A binder for this site on arsenate reductase from Actinomycetes has to recognize a chemically mixed surface. Loops and helices place nonpolar side chains beside acids, hydroxyls and backbone amides, and covering the nonpolar groups risks cutting their polar neighbours off from water.

The target sequence: MRPDACTLPTAEVPMRLAEFDALLATARLRDRTGSTRLRLVLDAPIETVRDLAARESECCSFFDFGVTPLGDVVEVTVTVPPAYVGVLDALAAR

The starting binder, a nanobody (VHH): QVQLVESGGGLVQPGRSLRLSCAASGYAIFMYYTAWYRQAPGKQRELVASINPPGETEYADSVKGRFTISRDNGKNTVYLQMNSLKPEDTAVYYCNVGYDDYWGQGTQVTVSS

Predicted complex (target, then binder):
Amino acid sequence: MRPDACTLPTAEVPMRLAEFDALLATARLRDRTGSTRLRLVLDAPIETVRDLAARESECCSFFDFGVTPLGDVVEVTVTVPPAYVGVLDALAAR
Amino acid sequence: QVQLVESGGGLVQPGRSLRLSCAASGYAIFMYYTAWYRQAPGKQRELVASINPPGETEYADSVKGRFTISRDNGKNTVYLQMNSLKPEDTAVYYCNVGYDDYWGQGTQVTVSS
Repeated sequence: MRPDACTLPTAEVPMRLAEFDALLATARLRDRTGSTRLRLVLDAPIETVRDLAARESECCSFFDFGVTPLGDVVEVTVTVPPAYVGVLDALAAR
Repeated sequence: QVQLVESGGGLVQPGRSLRLSCAASGYAIFMYYTAWYRQAPGKQRELVASINPPGETEYADSVKGRFTISRDNGKNTVYLQMNSLKPEDTAVYYCNVGYDDYWGQGTQVTVSS
């Protein structure tokens, strides 16, 4: 059995790309702290961020999201294994 | 709802090339396993090429060295470059995403003199 890609989504998942884009549009800071790590500071409701992070972690097990309140904004850390650096590159470029 | 649209098929002479495209909606294609399958009349559908999120590829023995799977994350599209086409490559080519039953409607490739 191979290392997993994301599982194919339900009817709700056609909006997942749009949800990612909407959250990234709120970013006050995008900091590529390493080849396998991206730090975001988002101006978005923390429960919205936690919900998306949880759904993506379930679907795409190679993402490791950390979601932490930072005053009025939300800090998100996204970590991937070394083999998935290209996926993180593509996500960060959006 | 998942939609996959294949294009790029056609009638070509042996030895020529075609590039197939699979445009996906609703997904960031780079996060998912993606594959091209083909089915010739009277035959079972067979895997042609696949690519996973890290970019690792696999090919059927019959197409190795001639076909290349790739993707353009900005266009959310997966490609199959088919070089040195042979009559036995004649088939309907299908795009598949996520190891699931999500399939495009197919694009016909016909290689004939």

All structures and binding effects here are computational estimates that only experiments could confirm. Numbering runs sequentially along each chain and follows no antibody scheme. Residues belong to the nanobody unless identified as the target's. Each trial is compared with the working design, the best one so far.

## Trial 1: Tyr27Phe

Tyr27Phe, in the first binding loop (CDR1), scores level with the starting design and is not kept. Tyrosine rests against target Leu8 and Val13, whereas phenylalanine, lacking the hydroxyl, only grazes target Met15 and Leu17. Tyr102 also loses its hydrogen bond to the backbone of target Pro9, so these contacts seem dispensable.

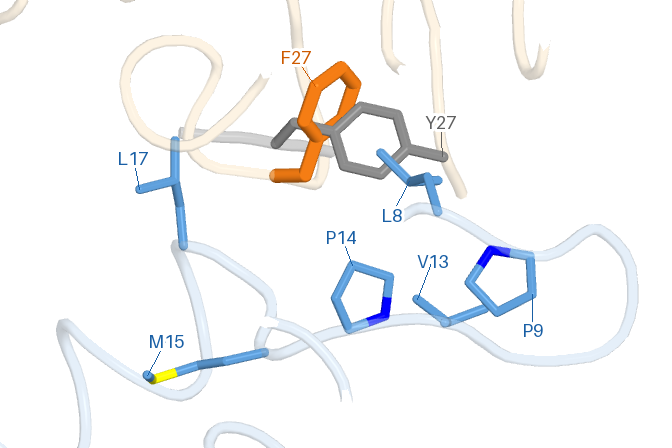
Tyr27Phe near target Leu8, Val13, Met15 and Leu17, with the old side chain gray, the new one orange and target residues blue. These views use one predicted model apiece and draw its polar contacts as dashes; the text counts only contacts that most of the models share.

## Trial 2: Tyr27Trp

Tyr27Trp leaves predicted binding essentially unchanged, so tyrosine stays. The larger ring retains target Leu8 but gives up target Val13. The position appears indifferent to which of these aromatic rings it carries.

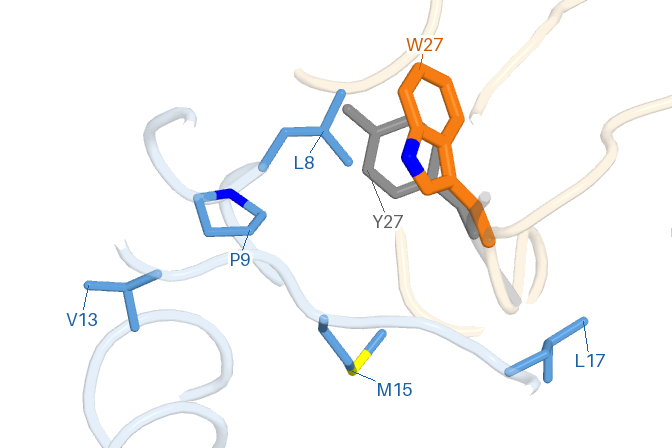
Tyr27Trp with target Leu8, Pro9 and Val13.

## Trial 3: Pro54Val/Val97Ile

Pro54Val/Val97Ile is a poorer predicted binder. In the working design, Pro54 of CDR2 lies against target Ala83 and Tyr84, and Val97 of CDR3 against target Leu8. The variant cannot be placed reliably on the target. Both substitutions remain nonpolar, suggesting a problem of shape at one or both positions.

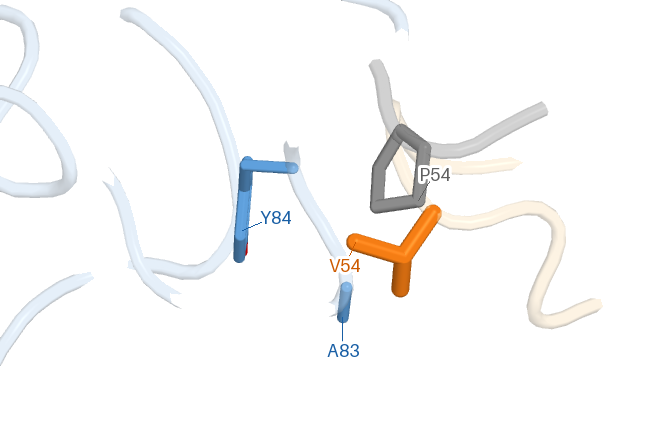
Pro54Val beside target Ala83 and Tyr84.

## Trial 4: Pro53Leu/Tyr102Leu

Pro53Leu/Tyr102Leu scores below the working design. Pro53 in CDR2 meets target Ala5 and Tyr84, while Tyr102 in CDR3 touches target Leu8 and bonds to the backbone of target Pro9. Leucine offers neither proline's rigidity nor tyrosine's hydroxyl, but without a dependable model of the complex, the cause remains open.

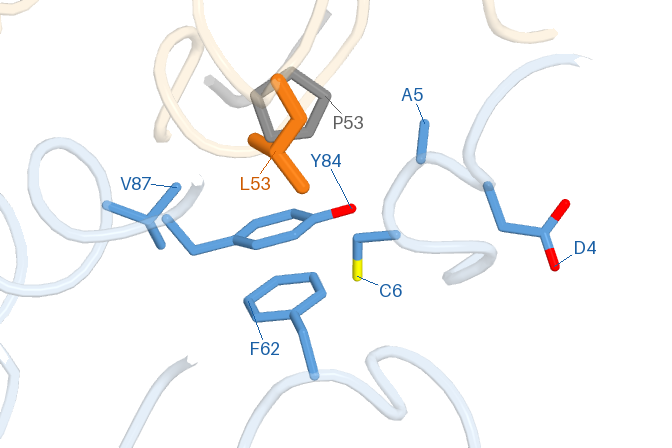
Pro53Leu among target Asp4, Ala5 and Tyr84.

## Trial 5: Gly26Leu/Pro54Ile

Gly26Leu/Pro54Ile gives a poorer predicted binder, with an uncertain placement. Gly26 in CDR1 originally just brushes target Pro14, Arg16 and Leu17. Leucine may crowd that edge, or isoleucine may fit target Ala83 and Tyr84 less well than proline does.

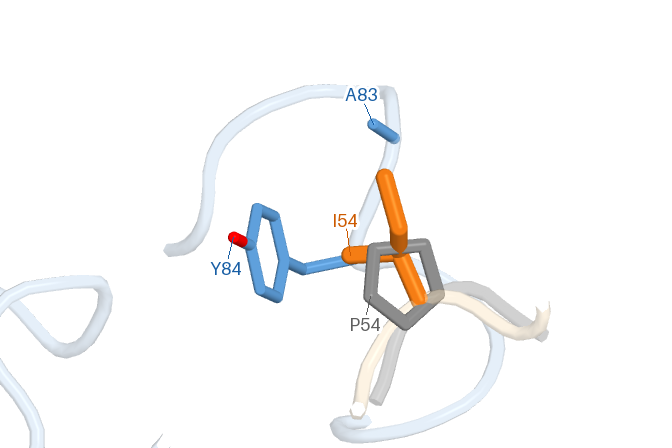
Pro54Ile, overlaid on the earlier design's pose, with target Ala83 and Tyr84.

## Trial 6: Pro54Ala/Gly98Pro

With Pro54Ala/Gly98Pro, the nanobody scores below the working design. One substitution removes the ring facing target Ala83 and Tyr84, and the other stiffens CDR3 where glycine skims target Leu8. No convincing complex emerges, and either change could disturb a loop's conformation.

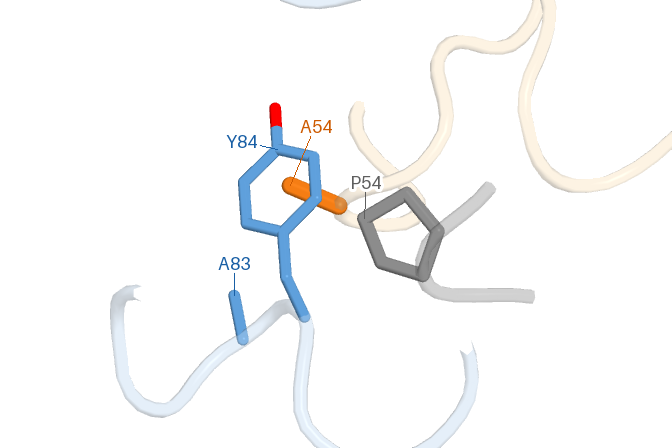
Pro54Ala next to target Ala83 and Tyr84.

## Trial 7: Tyr32Gly

Tyr32Gly is a poorer predicted binder, leaving the starting sequence as the working design. This CDR1 tyrosine covers target Cys6, Thr7 and Leu8, and without it the binding geometry is unresolved. Glycine probably both removes useful packing surface and loosens the loop.

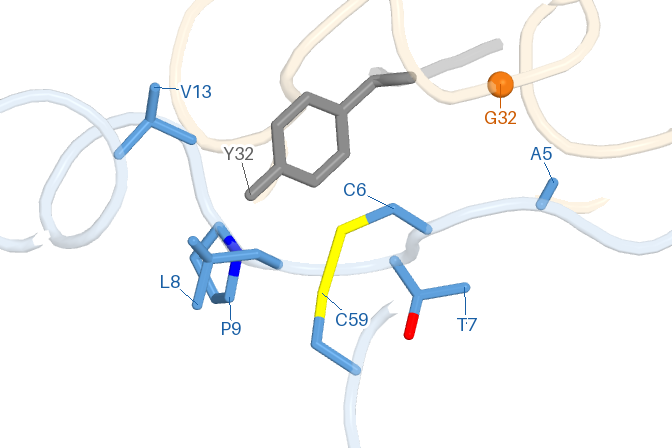
Tyr32Gly alongside target Cys6, Thr7 and Leu8.

## Trial 8: Phe30Ile/Gly98Leu

Phe30Ile/Gly98Leu scores above the working design, and both substitutions are carried forward. In CDR1, phenylalanine's contacts with target Val87 and Ala90 give way to isoleucine's with target Gly86 and Val87. Leu98 finds no lasting partner, where glycine had lightly touched target Leu8.

The nanobody also shifts. Framework Val2 now meets target Thr10 and Pro14, and Tyr27 reaches the same threonine. Meanwhile, Tyr32 leaves target Thr7, and Val97 and Tyr102 leave target Leu8. The gain may come from this reseating, which cannot be assigned to either substitution alone.

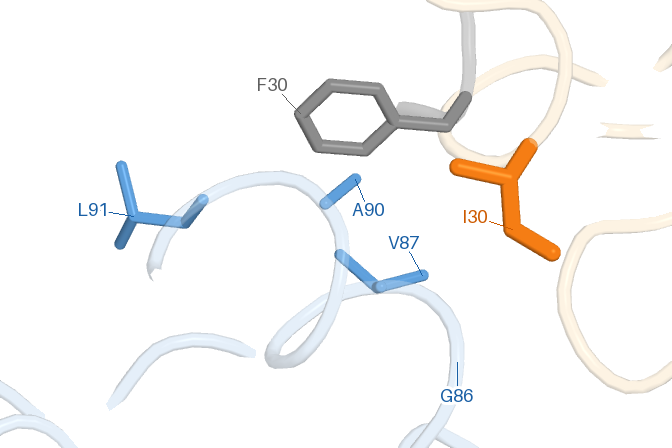
Phe30Ile with target Gly86, Val87, Ala90 and Leu91.

## Trial 9: Asn52Gln/Tyr99Leu

Asn52Gln/Tyr99Leu is a far poorer predicted binder, with no reliable bound arrangement. Asn52 in CDR2 hydrogen-bonds to target Asp4, whereas Tyr99 in CDR3 has no consistent contact. Glutamine's extra methylene could misplace the amide, although an indirect effect of Leu99 is also possible.

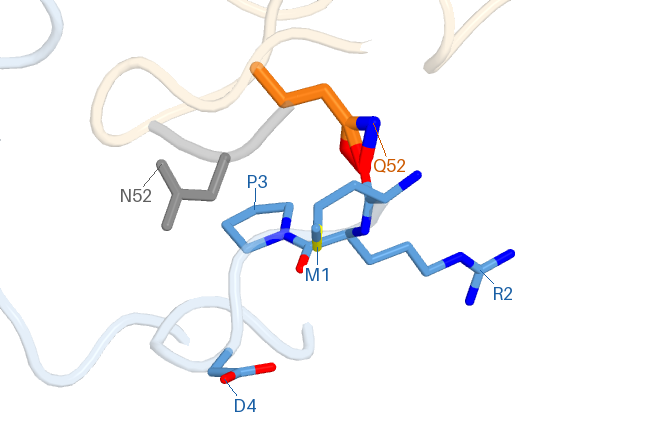
Asn52Gln near target Arg2, Pro3 and Asp4.

## Trial 10: Pro53Glu

Pro53Glu scores far below the working design. Proline sits against target Asp4, Ala5 and Tyr84, while glutamate's contacts cannot be established. A carboxylate here may repel the target's aspartate, and losing the ring may unsettle the loop, as it might have with leucine.

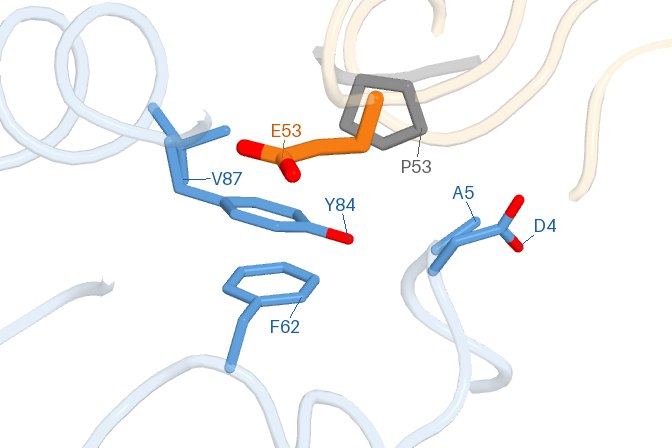
Pro53Glu, superimposed on the earlier design's pose, with target Asp4, Ala5 and Tyr84.

## Trial 11: Met31Phe

Met31Phe scores on a par with the working design and is not adopted. This CDR1 side chain trades target Cys6, Phe62 and Phe63 for target Val87 and Ala90, while the backbone-to-backbone hydrogen bond with target Cys6 survives. That bond needs no particular side chain, which may explain why either bulky hydrophobic residue serves.

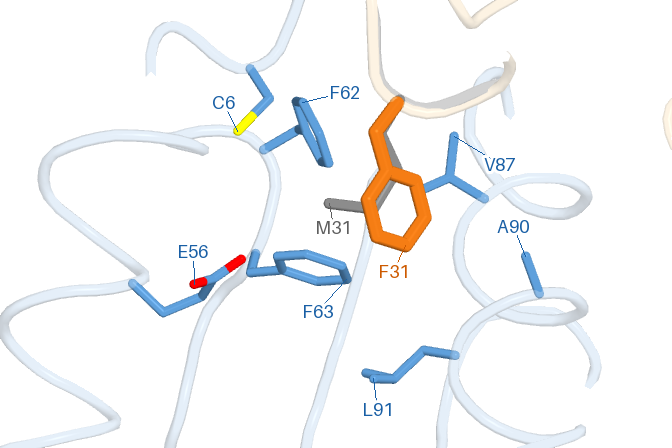
Met31Phe amid target Cys6, Phe62, Phe63, Val87 and Ala90.

## Trial 12: Tyr33Trp/Pro54Trp

Tyr33Trp/Pro54Trp yields a much poorer predicted binder. Tyr33 in CDR1 lies on target Asp4 and Ala5, and Pro54 on target Ala83 and Tyr84. Two indole rings may be more than this surface can accommodate, but the modelled complex is too uncertain to show it.

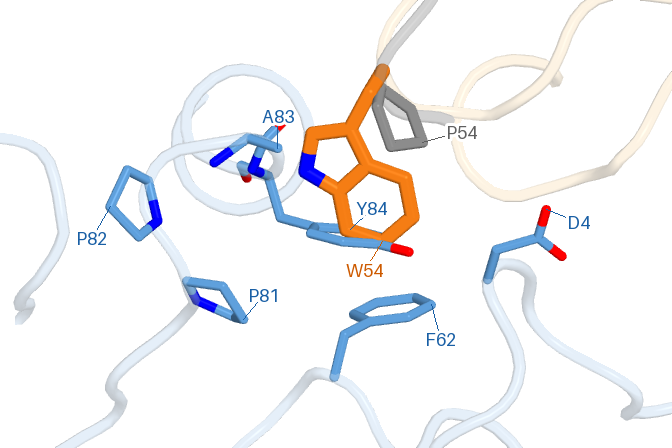
Pro54Trp, laid onto the earlier design's pose, near target Pro82, Ala83 and Tyr84.

## Trial 13: Asn52Tyr

Asn52Tyr scores far below the working design. A large ring replaces the small amide that bonds to target Asp4, and the nanobody has no clear placement. Together with the glutamine variant, this suggests that a donor here needs asparagine's short reach.

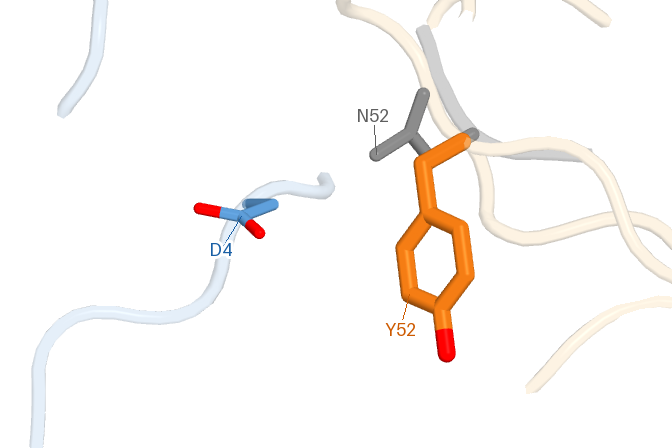
Asn52Tyr beside target Asp4.

## Trial 14: Tyr99Thr/Asp100Glu

Tyr99Thr/Asp100Glu, in CDR3, is a better predicted binder and becomes the working design. Neither residue at position 99 holds a steady contact. Glu100, like aspartate, touches target Thr10 and hydrogen-bonds to its backbone and side chain. The new interaction is a hydrogen bond from Tyr102 to that threonine, so either substitution may help by adjusting the loop.

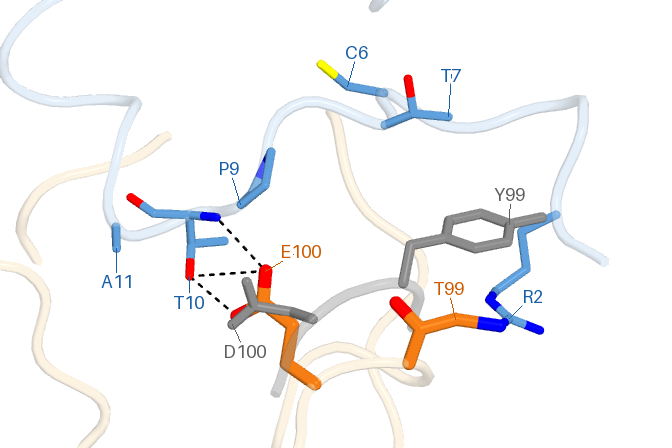
Tyr99Thr/Asp100Glu with target Pro9, Thr10 and Ala11.

## Trial 15: Tyr33Asn

Tyr33Asn scores above the working design and is kept. Tyrosine, by now resting on target Arg2 and Ala5, gives way to an amide that hydrogen-bonds to target Asp4. A compact donor probably suits this acidic spot better than an aromatic ring does.

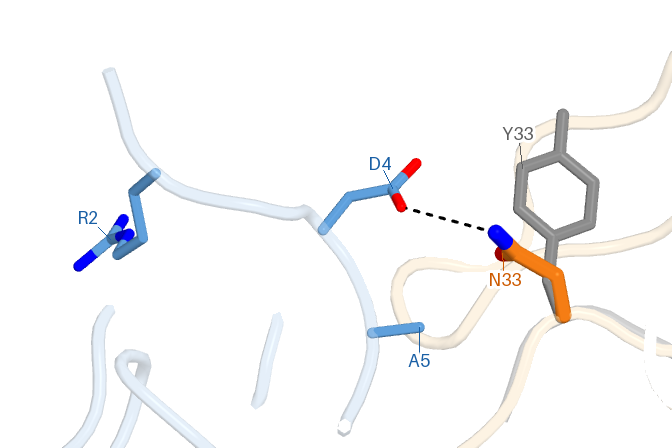
Tyr33Asn near target Arg2, Asp4 and Ala5.

## Trial 16: Tyr32Met/Pro53Leu

Tyr32Met/Pro53Leu is a far poorer predicted binder, and its contacts are unresolved. In the working design, Tyr32 spans target Cys6, Leu8, Thr10 and Val13 and hydrogen-bonds to that leucine's backbone. Methionine lacks both the ring and the hydroxyl. Pro53's fit against target Asp4, Ala5 and Tyr84 is given up too, so either loss could be responsible.

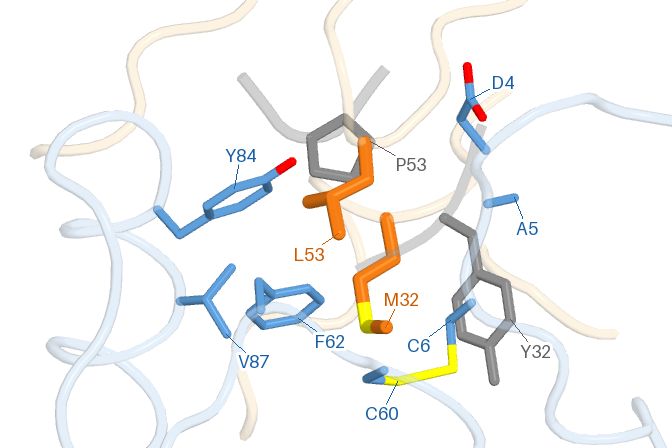
Tyr32Met/Pro53Leu with target Asp4, Ala5, Cys6 and Tyr84.

## Trial 17: Pro54Thr

Pro54Thr scores far below the working design. A polar, less constrained residue replaces the ring against target Ala83 and Tyr84, leaving no trustworthy binding geometry. This substitution isolates position 54, and suggests that losing proline also contributes to the earlier paired results.

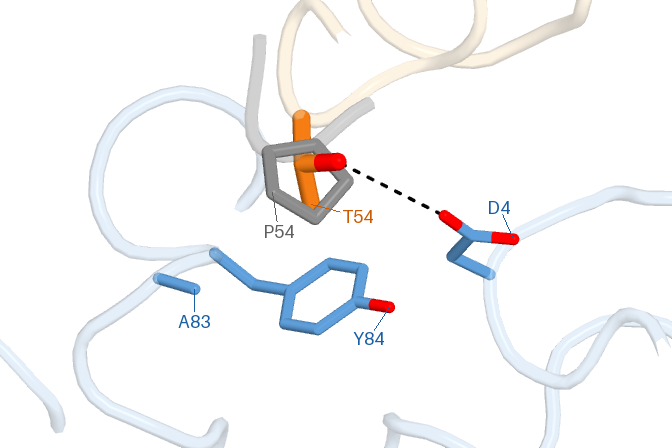
Pro54Thr beside target Asp4, Ala83 and Tyr84.

## Trial 18: Tyr27Trp/Ile30Glu

Tyr27Trp/Ile30Glu makes a much poorer predicted binder. Position 27 keeps target Thr10 but loses target Val13, and position 30 moves from target Gly86 and Val87 to target Val87 and Ala90. Packing of Met31 on target Cys6 and of Asn52 on target Asp4 also disappears. A charge against a nonpolar helix face is the likelier cause, since Tyr27Trp alone is neutral, though in an earlier design.

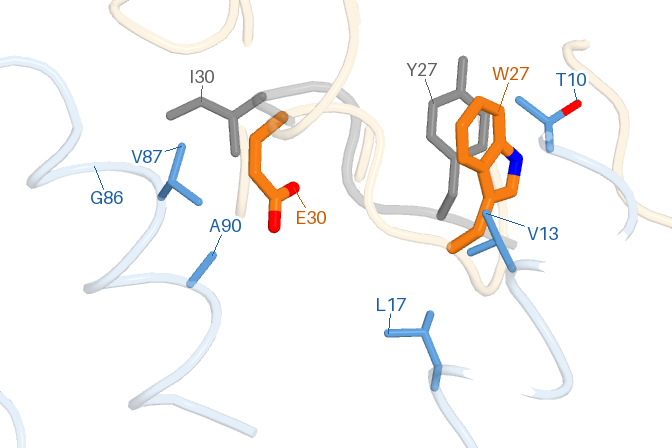
Tyr27Trp/Ile30Glu with target Thr10, Val13, Gly86, Val87 and Ala90.

## What the predictions favor

The best design is that of trial 15, carrying Phe30Ile/Tyr33Asn/Gly98Leu/Tyr99Thr/Asp100Glu. It is a far better predicted binder than the start, although its interface is modelled with only moderate confidence.

Its sequence: QVQLVESGGGLVQPGRSLRLSCAASGYAIIMYNTAWYRQAPGKQRELVASINPPGETEYADSVKGRFTISRDNGKNTVYLQMNSLKPEDTAVYYCNVLTEDYWGQGTQVTVSS

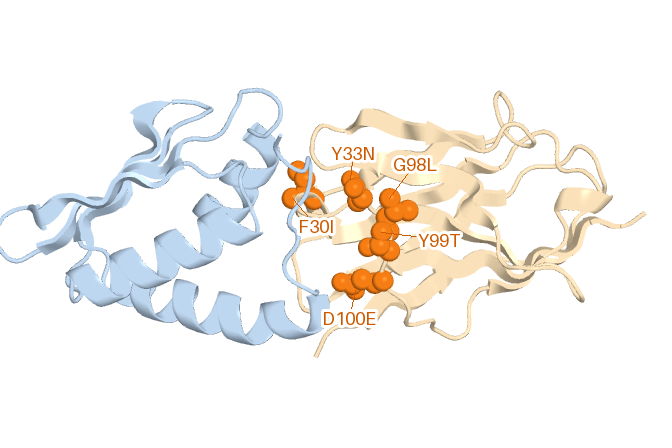
The final complex, with the target pale blue, the binder pale orange and side chains that differ from the start as orange spheres.

The predictions favor an interface built around CDR1 and CDR2. Tyrosine at 32 covers the target's Cys6 to Val13 stretch, prolines at 53 and 54 meet target Tyr84, and short asparagine amides at 33 and 52 bond to target Asp4. Position 31 accepts methionine or phenylalanine while its backbone pairs with target Cys6, and position 27 tolerates different aromatic rings. A nonpolar residue at 30 faces target Val87, while Glu100 and Tyr102 supply hydrogen bonds to target Thr10, though the substitutions at 30 and 100 are supported only in pairs.

The changes to avoid are replacing either proline, removing the ring at 32, enlarging Asn52, and placing an acid at 53 or, probably, at 30. In these models, the target rewards a close nonpolar fit and well-placed hydrogen bonds more than added bulk.